# Minibinder variants against a bacterial GNAT family acetyltransferase

Target, a GNAT family acetyltransferase: MSYFISSDKRLLDIPLIHRELANSYWAKGIPLDVVEKSIEHSLCFGVYTASNEQVGFARMITDRATFAYLSDVFVVEKAKGEGLGKQLIKAIDEHPELQGLRRIMLATSDAHGLYRQFGYQEVSNPQILMQKWNPAIYD

Starting binder: NKDRKKFRADLKYFLRELRIRLMAFKKAVKEGDKKEAREDFRKIKAVLEIIRLILLYLYAGKATPQQINRAIKAYFRAQ

A model of the two together, with the target as the first chain:
Amino acid sequence: MSYFISSDKRLLDIPLIHRELANSYWAKGIPLDVVEKSIEHSLCFGVYTASNEQVGFARMITDRATFAYLSDVFVVEKAKGEGLGKQLIKAIDEHPELQGLRRIMLATSDAHGLYRQFGYQEVSNPQILMQKWNPAIYD
Amino acid sequence: NKDRKKFRADLKYFLRELRIRLMAFKKAVKEGDKKEAREDFRKIKAVLEIIRLILLYLYAGKATPQQINRAIKAYFRAQ
């Protein structure tokens, strides 16, 4: 099938994105207005069929100058197995506004091999990273 | 140099972007969606301007990296 990737937020299927994130293990129960705010303040990517049906998403939190954090990556179940995750990361890697950054970070439980293809590596000294984490924030 | 290498990569990106915008424009016109067609046409014009500036820089010794980067930033700020 023919797919394309775009950072045009007008194409985003907000109900789809909200549903996928609210049911994800990392953002379970996320409110719609929080999703909308996060999209407003981020560089967002959608994966689309030729008829503009959204089947994937990624959100890059970034100042587009020094740093970015890749978050909320998904491909819908019916579109898995077609290499769309790689295509999405490739489109992000090639994006003109994401060149020249000092650091791009992400967290992944099971996709290390995918990201290594684009130059990501595990942090060699993770103890320098600290978080203030609220796992119950959407309860 | 770094600027030339970057802008050759950007040229490739915006040629793909142009194709995407042209497909969207054709679809909007076919479906009679005048608002979407107008927005797609605006984006096509912006992408063509970026391509023009890059080509002038790479092959004619005109336009500056600052002009190109400003146009690219403006294009993505609107999305």
């Amino acid at each position: 099938m023919s797919y394309f990737i775009s950072s045009d937020k007008r194409l985003l299927d907000i109900p789809l994105i909200h549903r996928e994130l609210a049911n994800s293990y990392w953002a379970k129960g996320i409110p719609l207005d929080v999703v909308e705010k996060s999209i407003e303040h981020s560089l967002c990517f959608g994966v689309y069929t030729a008829s503009n049906e959204q089947v994937g998403f990624a959100r890059m939190i970034t100042d587009r100058a020094t740093f970015a954090y890749l978050s909320d990556v998904f491909v819908v179940e019916k579109a898995k197995g077609e290499g769309l995750g790689k295509q999405l990361i490739k489109a992000i890697d090639e994006h003109p506004e994401l060149q020249g950054l000092r650091r791009i970070m992400l967290a992944t439980s099971d996709a290390h091999g995918l990201y290594r293809q684009f130059g990501y590596q595990e942090v060699s000294n993770p103890q320098i990273l600290m978080q203030k984490w609220n796992p119950a924030i959407y309860d | 140099n770094k600027d030339r290498k970057k802008f050759r990569a950007d040229l490739k990106y915006f040629l793909r972007e142009l194709r995407i915008r042209l497909m969207a424009f054709k679809k909007a016109v076919k479906e009679g969606d005048k608002k979407e067609a107008r927005e797609d046409f605006r984006k096509i014009k912006a992408v063509l301007e970026i391509i023009r500036l890059i080509l002038l820089y790479l092959y004619a010794g005109k336009a500056t990296p600052q002009q190109i980067n400003r146009a690219i930033k403006a294009y993505f700020r609107a999305q």

All structures and binding changes here are computed from predicted interfaces, and none is measured.

## p.Phe76Asn

Against the starting binder as parent, the prediction for p.Phe76Asn is far worse. Binder Phe76, in helix 3, rests against target His95, Pro96 and Glu97, a loop that the smaller, polar asparagine probably covers poorly. The mutant cannot be placed reliably, so its contacts are unknown.

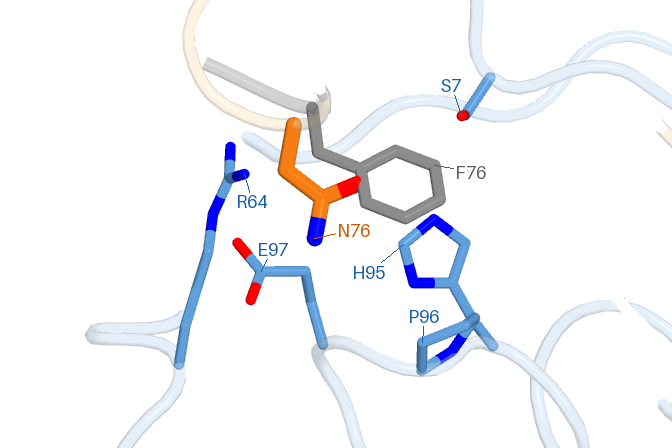
The p.Phe76Asn mutant is overlaid on the parent's pose, with the old side chain gray, the new one orange, and target Ser7, Arg64, His95, Pro96 and Glu97 blue. Each close-up shows one of several predicted models, with close polar atoms joined by dashes; some don't hold up in repeat predictions, and the text doesn't count them.

## p.Lys6Gln

The edit p.Lys6Gln is expected to make the binder far looser than the parent. Binder Lys6, in helix 1, only grazes target Pro96, and the mutant has no dependable modelled position. Glutamine removes a positive charge, but so marginal a contact does not explain the loss.

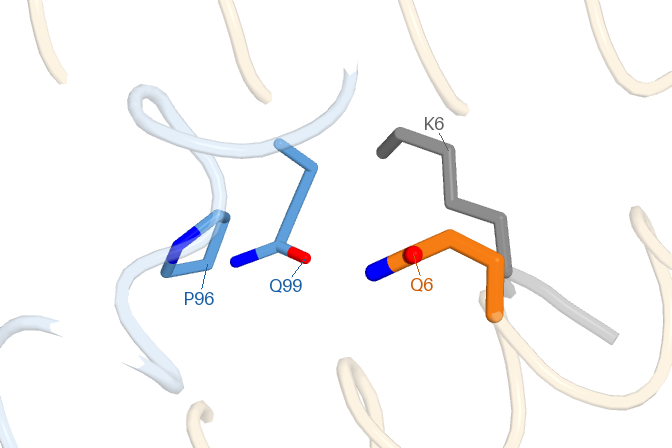
The p.Lys6Gln site is shown with target Pro96 and Gln99.

## p.Ile20Arg + p.Ile72Val

Judged against the parent, p.Ile20Arg + p.Ile72Val confers greatly diminished predicted binding. Binder Ile20, in helix 1, lies against target Phe4, while binder Ile72, in helix 3, skims target Pro96 and Glu97. Charged arginine may suit the nonpolar contact poorly, but the mutant's placement is uncertain and neither edit is tested alone.

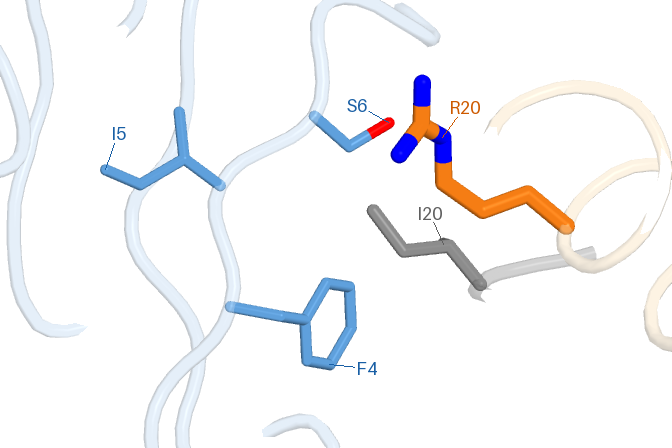
The p.Ile20Arg site appears with target Phe4, Ile5 and Ser6.

## p.Ala24Phe + p.Glu39Tyr

For p.Ala24Phe + p.Glu39Tyr versus the parent, the prediction is far better, and this mutant becomes the parent. In binder helix 1, Ala24 has no stable contact, whereas Phe24 reaches target Asp8, Arg10 and Leu11. In helix 2, binder Glu39 leans on target Arg10, a contact Tyr39 gives up.

The binder shifts, bringing its Ala9 against target Glu94 and breaking the salt bridges from its Arg16 and Arg21 to target Glu94 and Asp8, respectively. Surface buried by the phenyl ring plausibly drives the gain, although this mutant cannot separate the edits.

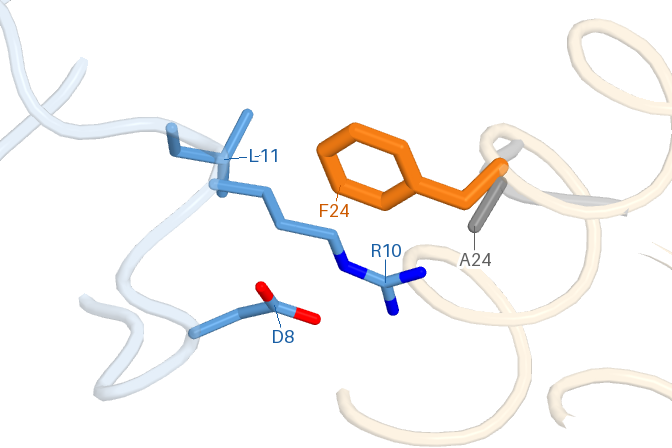
The p.Ala24Phe site is shown with target Asp8, Arg10 and Leu11, the old binder overlaid on the new pose.

## p.Phe76Leu

Relative to the parent, p.Phe76Leu is predicted to give a far looser binder. Leucine still meets target His95, Pro96 and Glu97, but the binder moves and its Ala9 leaves target Glu94. Hydrophobicity alone seems insufficient, perhaps because a branched chain cannot reproduce a flat ring's fit.

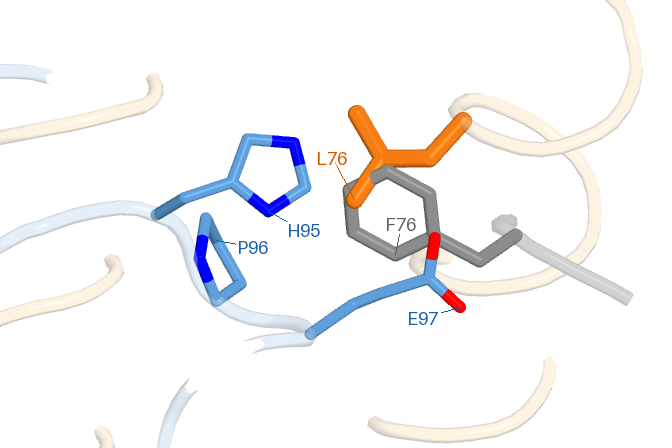
Target His95, Pro96 and Glu97 are drawn around p.Phe76Leu.

## p.Ile20Val

Compared with the parent, p.Ile20Val confers improved predicted binding and is carried forward. Binder Ile20 touches target Phe4, Asp8 and Leu11, and valine, a carbon shorter, keeps Asp8 and Leu11. Binder Met23 now reaches target Leu11, and binder Lys12 forms a salt bridge with target Glu94. The smaller side chain may let helix 1 settle more comfortably.

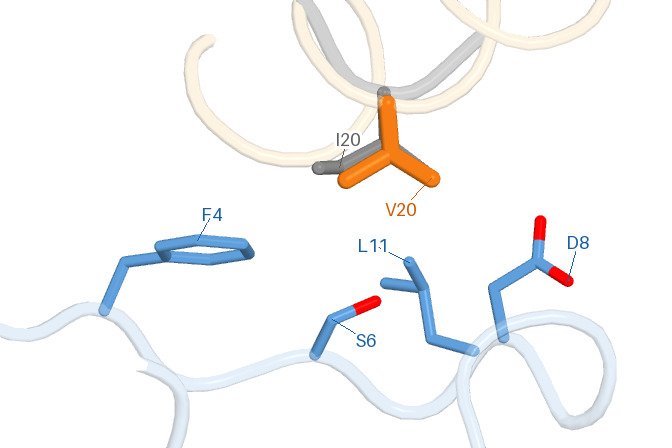
The p.Ile20Val site appears with target Phe4, Ser6, Asp8 and Leu11.

## p.Asp40Asn

The computed result for p.Asp40Asn against the parent is far worse. Binder Asp40, in helix 2, forms a salt bridge with target Arg10, whereas the similarly sized but neutral asparagine holds no lasting contact. The binder also shifts, suggesting that the charge pair helps position it.

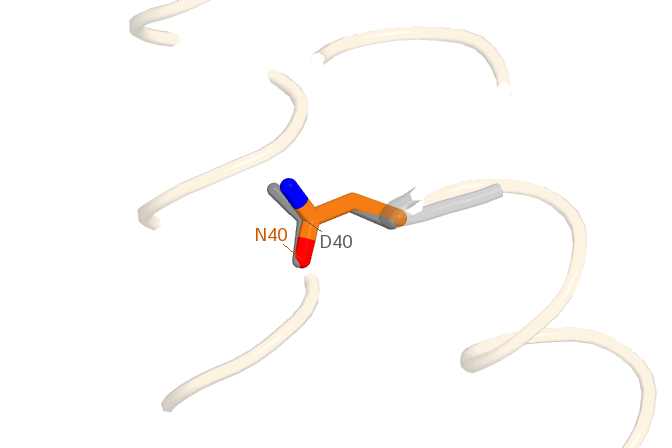
The p.Asp40Asn site is shown with the old binder overlaid on the new pose and no target residue near enough to draw.

## p.Asp10Val

The edit p.Asp10Val is expected to make the binder looser than the parent. Binder Asp10, in helix 1, brushes target Glu94 and Pro96, while valine sits against target Pro96 and Gln99. However, binder Lys12 loses its salt bridge to target Glu94, and binder Arg16 its hydrogen bond to the target Ile5 backbone. These losses may outweigh the added packing.

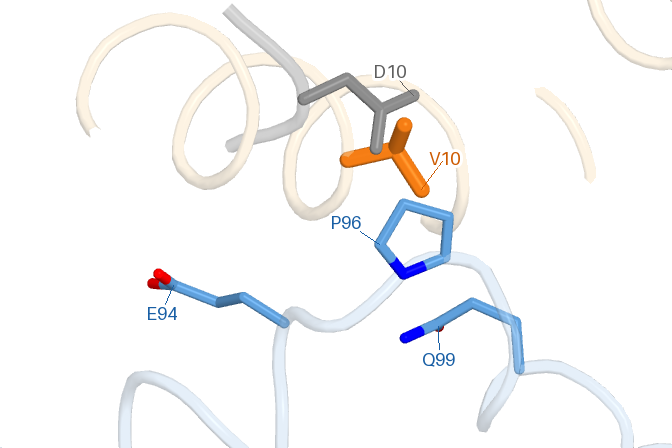
Target Glu94, Pro96 and Gln99 are drawn around p.Asp10Val.

## p.Phe76Tyr

Judged against the parent, p.Phe76Tyr sharply diminishes modelled binding. Tyrosine keeps target Pro96 and Glu97 but loses His95, and the polar links from binder Lys12 and Arg16 to target Glu94 and Ile5 disappear. The added hydroxyl may be too bulky or too polar for this site.

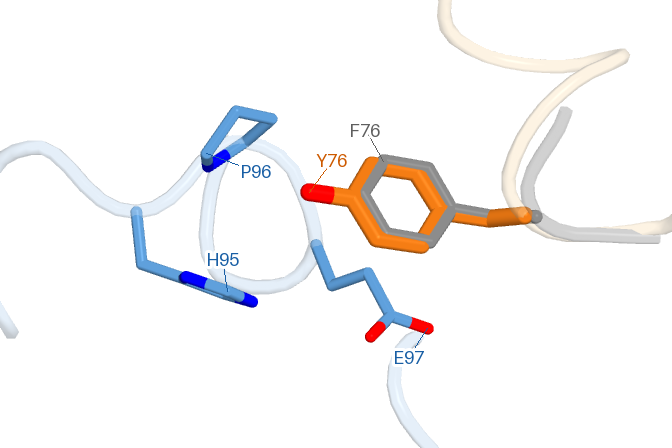
The p.Phe76Tyr site appears with target His95, Pro96 and Glu97.

## p.Arg21Leu + p.Arg38Lys

For p.Arg21Leu + p.Arg38Lys versus the parent, predicted binding is about equivalent, so the parent stays. Binder Arg21, in helix 1, lies near the like-charged target Arg10, which leucine touches only lightly. Binder position 38, in helix 2, makes no consistent contact as either residue. Any relief of repulsion brings no evident net benefit.

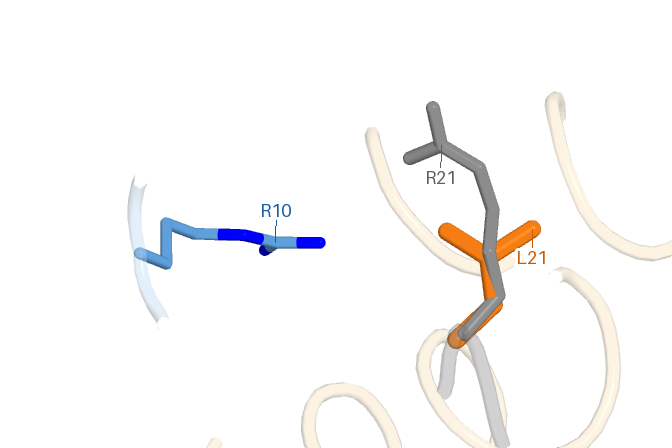
The p.Arg21Leu site is shown with target Arg10.

## p.Arg16Phe + p.Asp40Gln

The pair p.Arg16Phe + p.Asp40Gln is predicted to leave the binder about as tight as the parent and is not kept. In helix 1, binder Phe16 trades the hydrogen bond to the target Ile5 backbone for packing against target Phe4 and Ile5. Binder Gln40 merely grazes target Arg10, forfeiting the salt bridge. Meanwhile, binder Arg19 gains hydrogen bonds to target Ala50 and Asn52, and binder Arg21 pairs with target Asp8, so gains and losses may cancel.

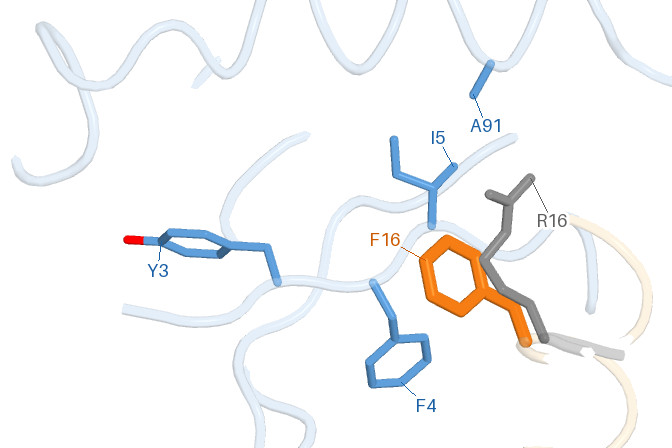
Target Tyr3, Phe4, Ile5 and Ala91 are drawn around p.Arg16Phe.

## p.Asp10Val + p.Arg16Tyr

Compared with the parent, p.Asp10Val + p.Arg16Tyr confers much weaker predicted binding. Binder Tyr16 lies against target Phe4 without arginine's hydrogen bond, binder Val10 finds no stable partner, and binder Phe14 leaves target Pro96. The valine edit is already unfavorable alone, and tyrosine may add to the cost.

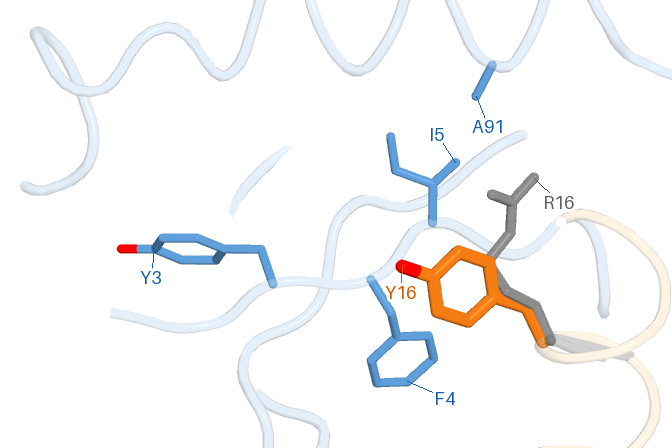
The p.Arg16Tyr site appears with target Tyr3, Phe4, Ile5 and Ala91.

## p.Asp10Thr + p.Asp40Gly

The computed result for p.Asp10Thr + p.Asp40Gly against the parent is far worse. Binder Thr10 sits more fully on target Pro96 than aspartate does, but binder Gly40 cannot bridge to target Arg10, and the pose changes. Glycine may also destabilize helix 2, although each edit's share is unresolved.

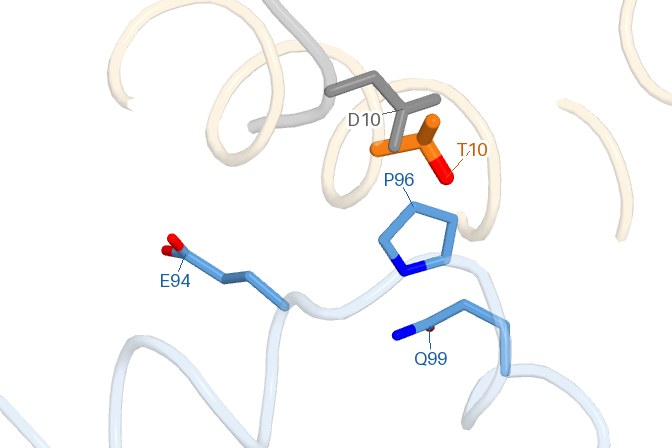
The p.Asp10Thr site is shown with target Glu94, Pro96 and Gln99.

## p.Phe14Met + p.Arg16Tyr

Relative to the parent, p.Phe14Met + p.Arg16Tyr is expected to give a looser binder. Binder Phe14, in helix 1, covers target Pro96, and flexible methionine does not hold that contact. Binder Tyr16 again exchanges a hydrogen bond for contact with target Phe4. Aromatic rings generally pair well with proline, but either edit could be responsible.

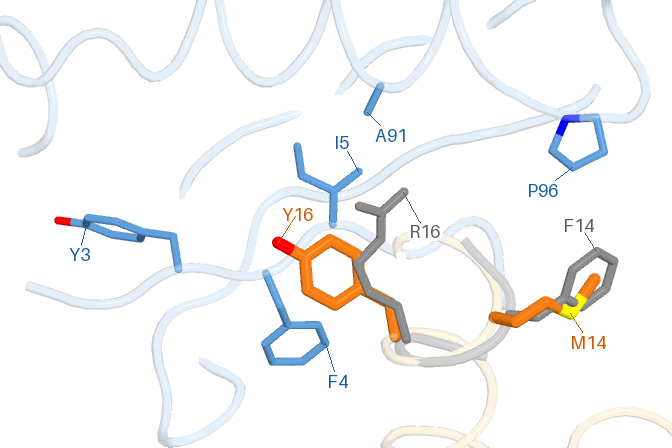
The p.Phe14Met + p.Arg16Tyr sites appear with target Tyr3, Phe4, Ile5, Ala91 and Pro96.

## p.Arg21Leu

Judged against the parent, p.Arg21Leu confers essentially no change in predicted binding and is not retained. Leucine again replaces a positive charge near target Arg10 with a glancing contact, suggesting that this repulsion costs little.

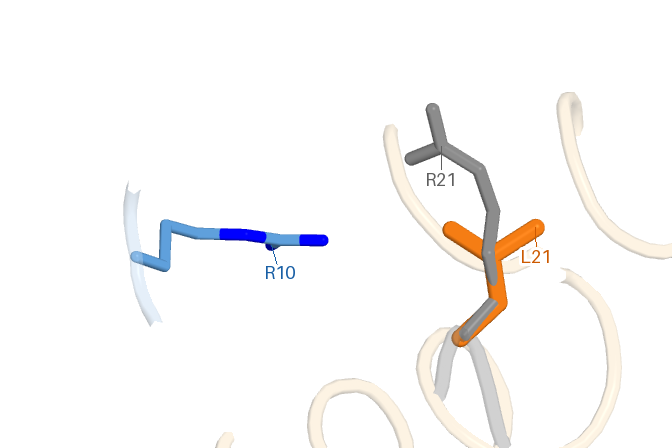
Target Arg10 is drawn beside p.Arg21Leu.

## p.Arg16Thr

For p.Arg16Thr versus the parent, the prediction is better, and this mutant becomes the parent. Threonine gives up the backbone hydrogen bond to target Ile5 and only skims target Phe4 and Ile5, while binder Arg19 gains a hydrogen bond to the target Ala50 backbone. Binder Lys12 loses both its salt bridge to target Glu94 and its proximity to the like-charged target Lys90. The benefit may therefore arise indirectly, through neighboring side chains.

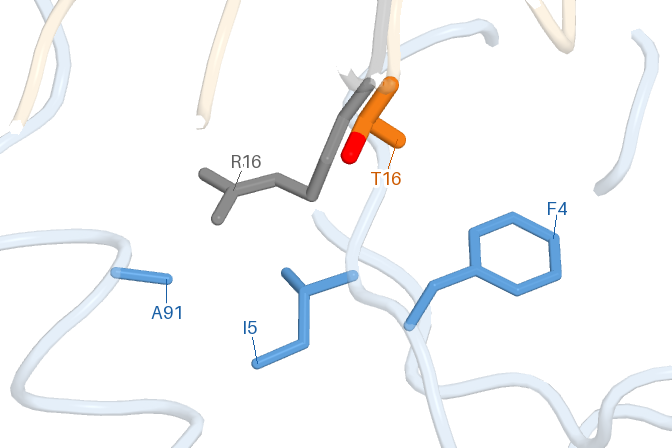
The p.Arg16Thr site is shown with target Phe4, Ile5 and Ala91.

## p.Phe76Gly

The edit p.Phe76Gly is predicted to make the binder looser than the parent. Removing the ring abolishes its contacts with target His95, Pro96 and Glu97. Binder Tyr13 gains a hydrogen bond to target His95, which may partly compensate.

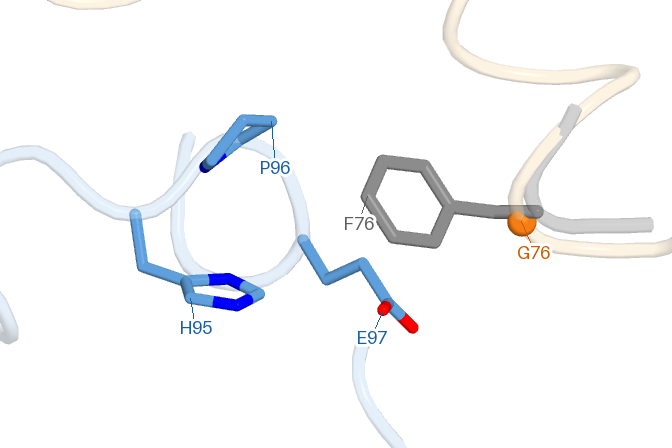
Target His95, Pro96 and Glu97 are drawn around p.Phe76Gly.

## p.Thr16Val

Compared with the parent, p.Thr16Val confers little change in modelled binding, and threonine stays. The similarly shaped valine keeps the light contact with target Phe4 and Ile5 and also brushes Ser6, so threonine's hydroxyl appears dispensable.

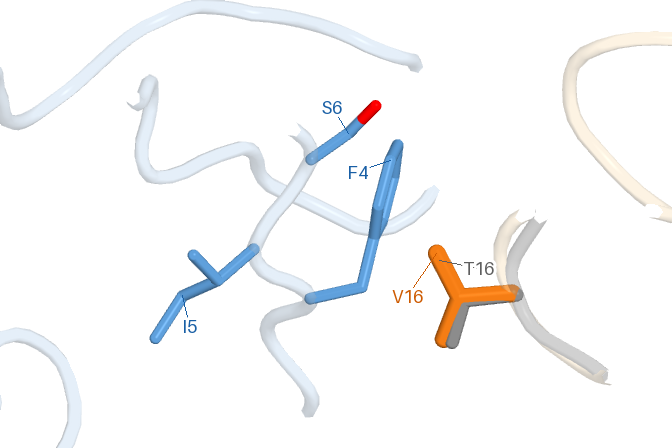
The p.Thr16Val site appears with target Phe4, Ile5 and Ser6.

## p.Tyr39Glu

The computed result for p.Tyr39Glu against the parent is about equivalent, and tyrosine stays. Neither residue engages the target persistently here. This reversion points to binder Phe24 as the main source of the gain from p.Ala24Phe + p.Glu39Tyr.

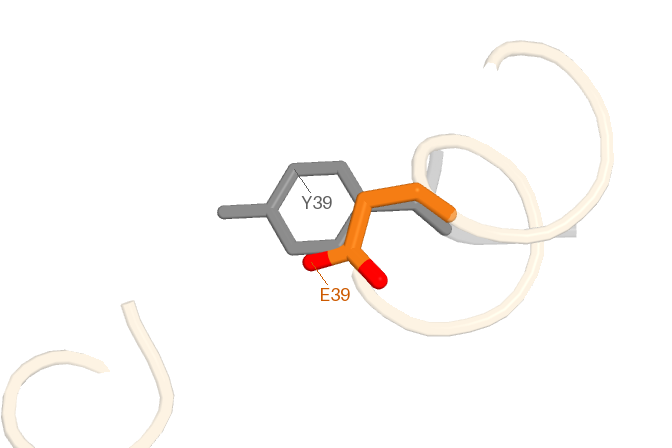
The p.Tyr39Glu site is shown with no target residue near enough to draw.

## The resulting design

The best design overall carries p.Arg16Thr + p.Ile20Val + p.Ala24Phe + p.Glu39Tyr. It is predicted to bind far better than the starting binder, through a confidently modelled interface.

Its sequence: NKDRKKFRADLKYFLTELRVRLMFFKKAVKEGDKKEARYDFRKIKAVLEIIRLILLYLYAGKATPQQINRAIKAYFRAQ

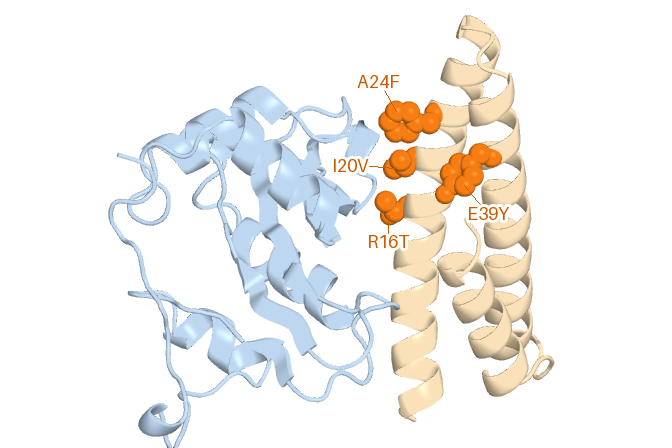
The whole complex is shown with the target pale blue, the binder pale orange and side chains that differ from the start as orange spheres.

## What this target wants from a binder

The predictions favor aromatic packing on two target patches. The loop from His95 to Glu97 is covered by binder Tyr13, Phe14 and Phe76, with binder Ala9 against the adjacent target Glu94. Phenylalanine is preferred at binder position 76 over asparagine, leucine, tyrosine and glycine. The patch formed by target Asp8, Arg10 and Leu11 favors phenylalanine at binder position 24 and the compact valine at 20, while the acidic binder residues Glu36 and Asp40 form salt bridges to target Arg10.

At binder position 16, the predictions favor a small branched residue, threonine or valine, with nearby Arg19 reaching target Phe4 and the Ala50 backbone. Binder positions 21, 38 and 39 tolerate the substitutions tried. Changes to avoid in the binder are replacing Phe76, placing valine at position 10, and neutralizing Asp40 without compensating contacts. Glutamine at position 6 is also disfavored, for reasons the contacts leave unexplained.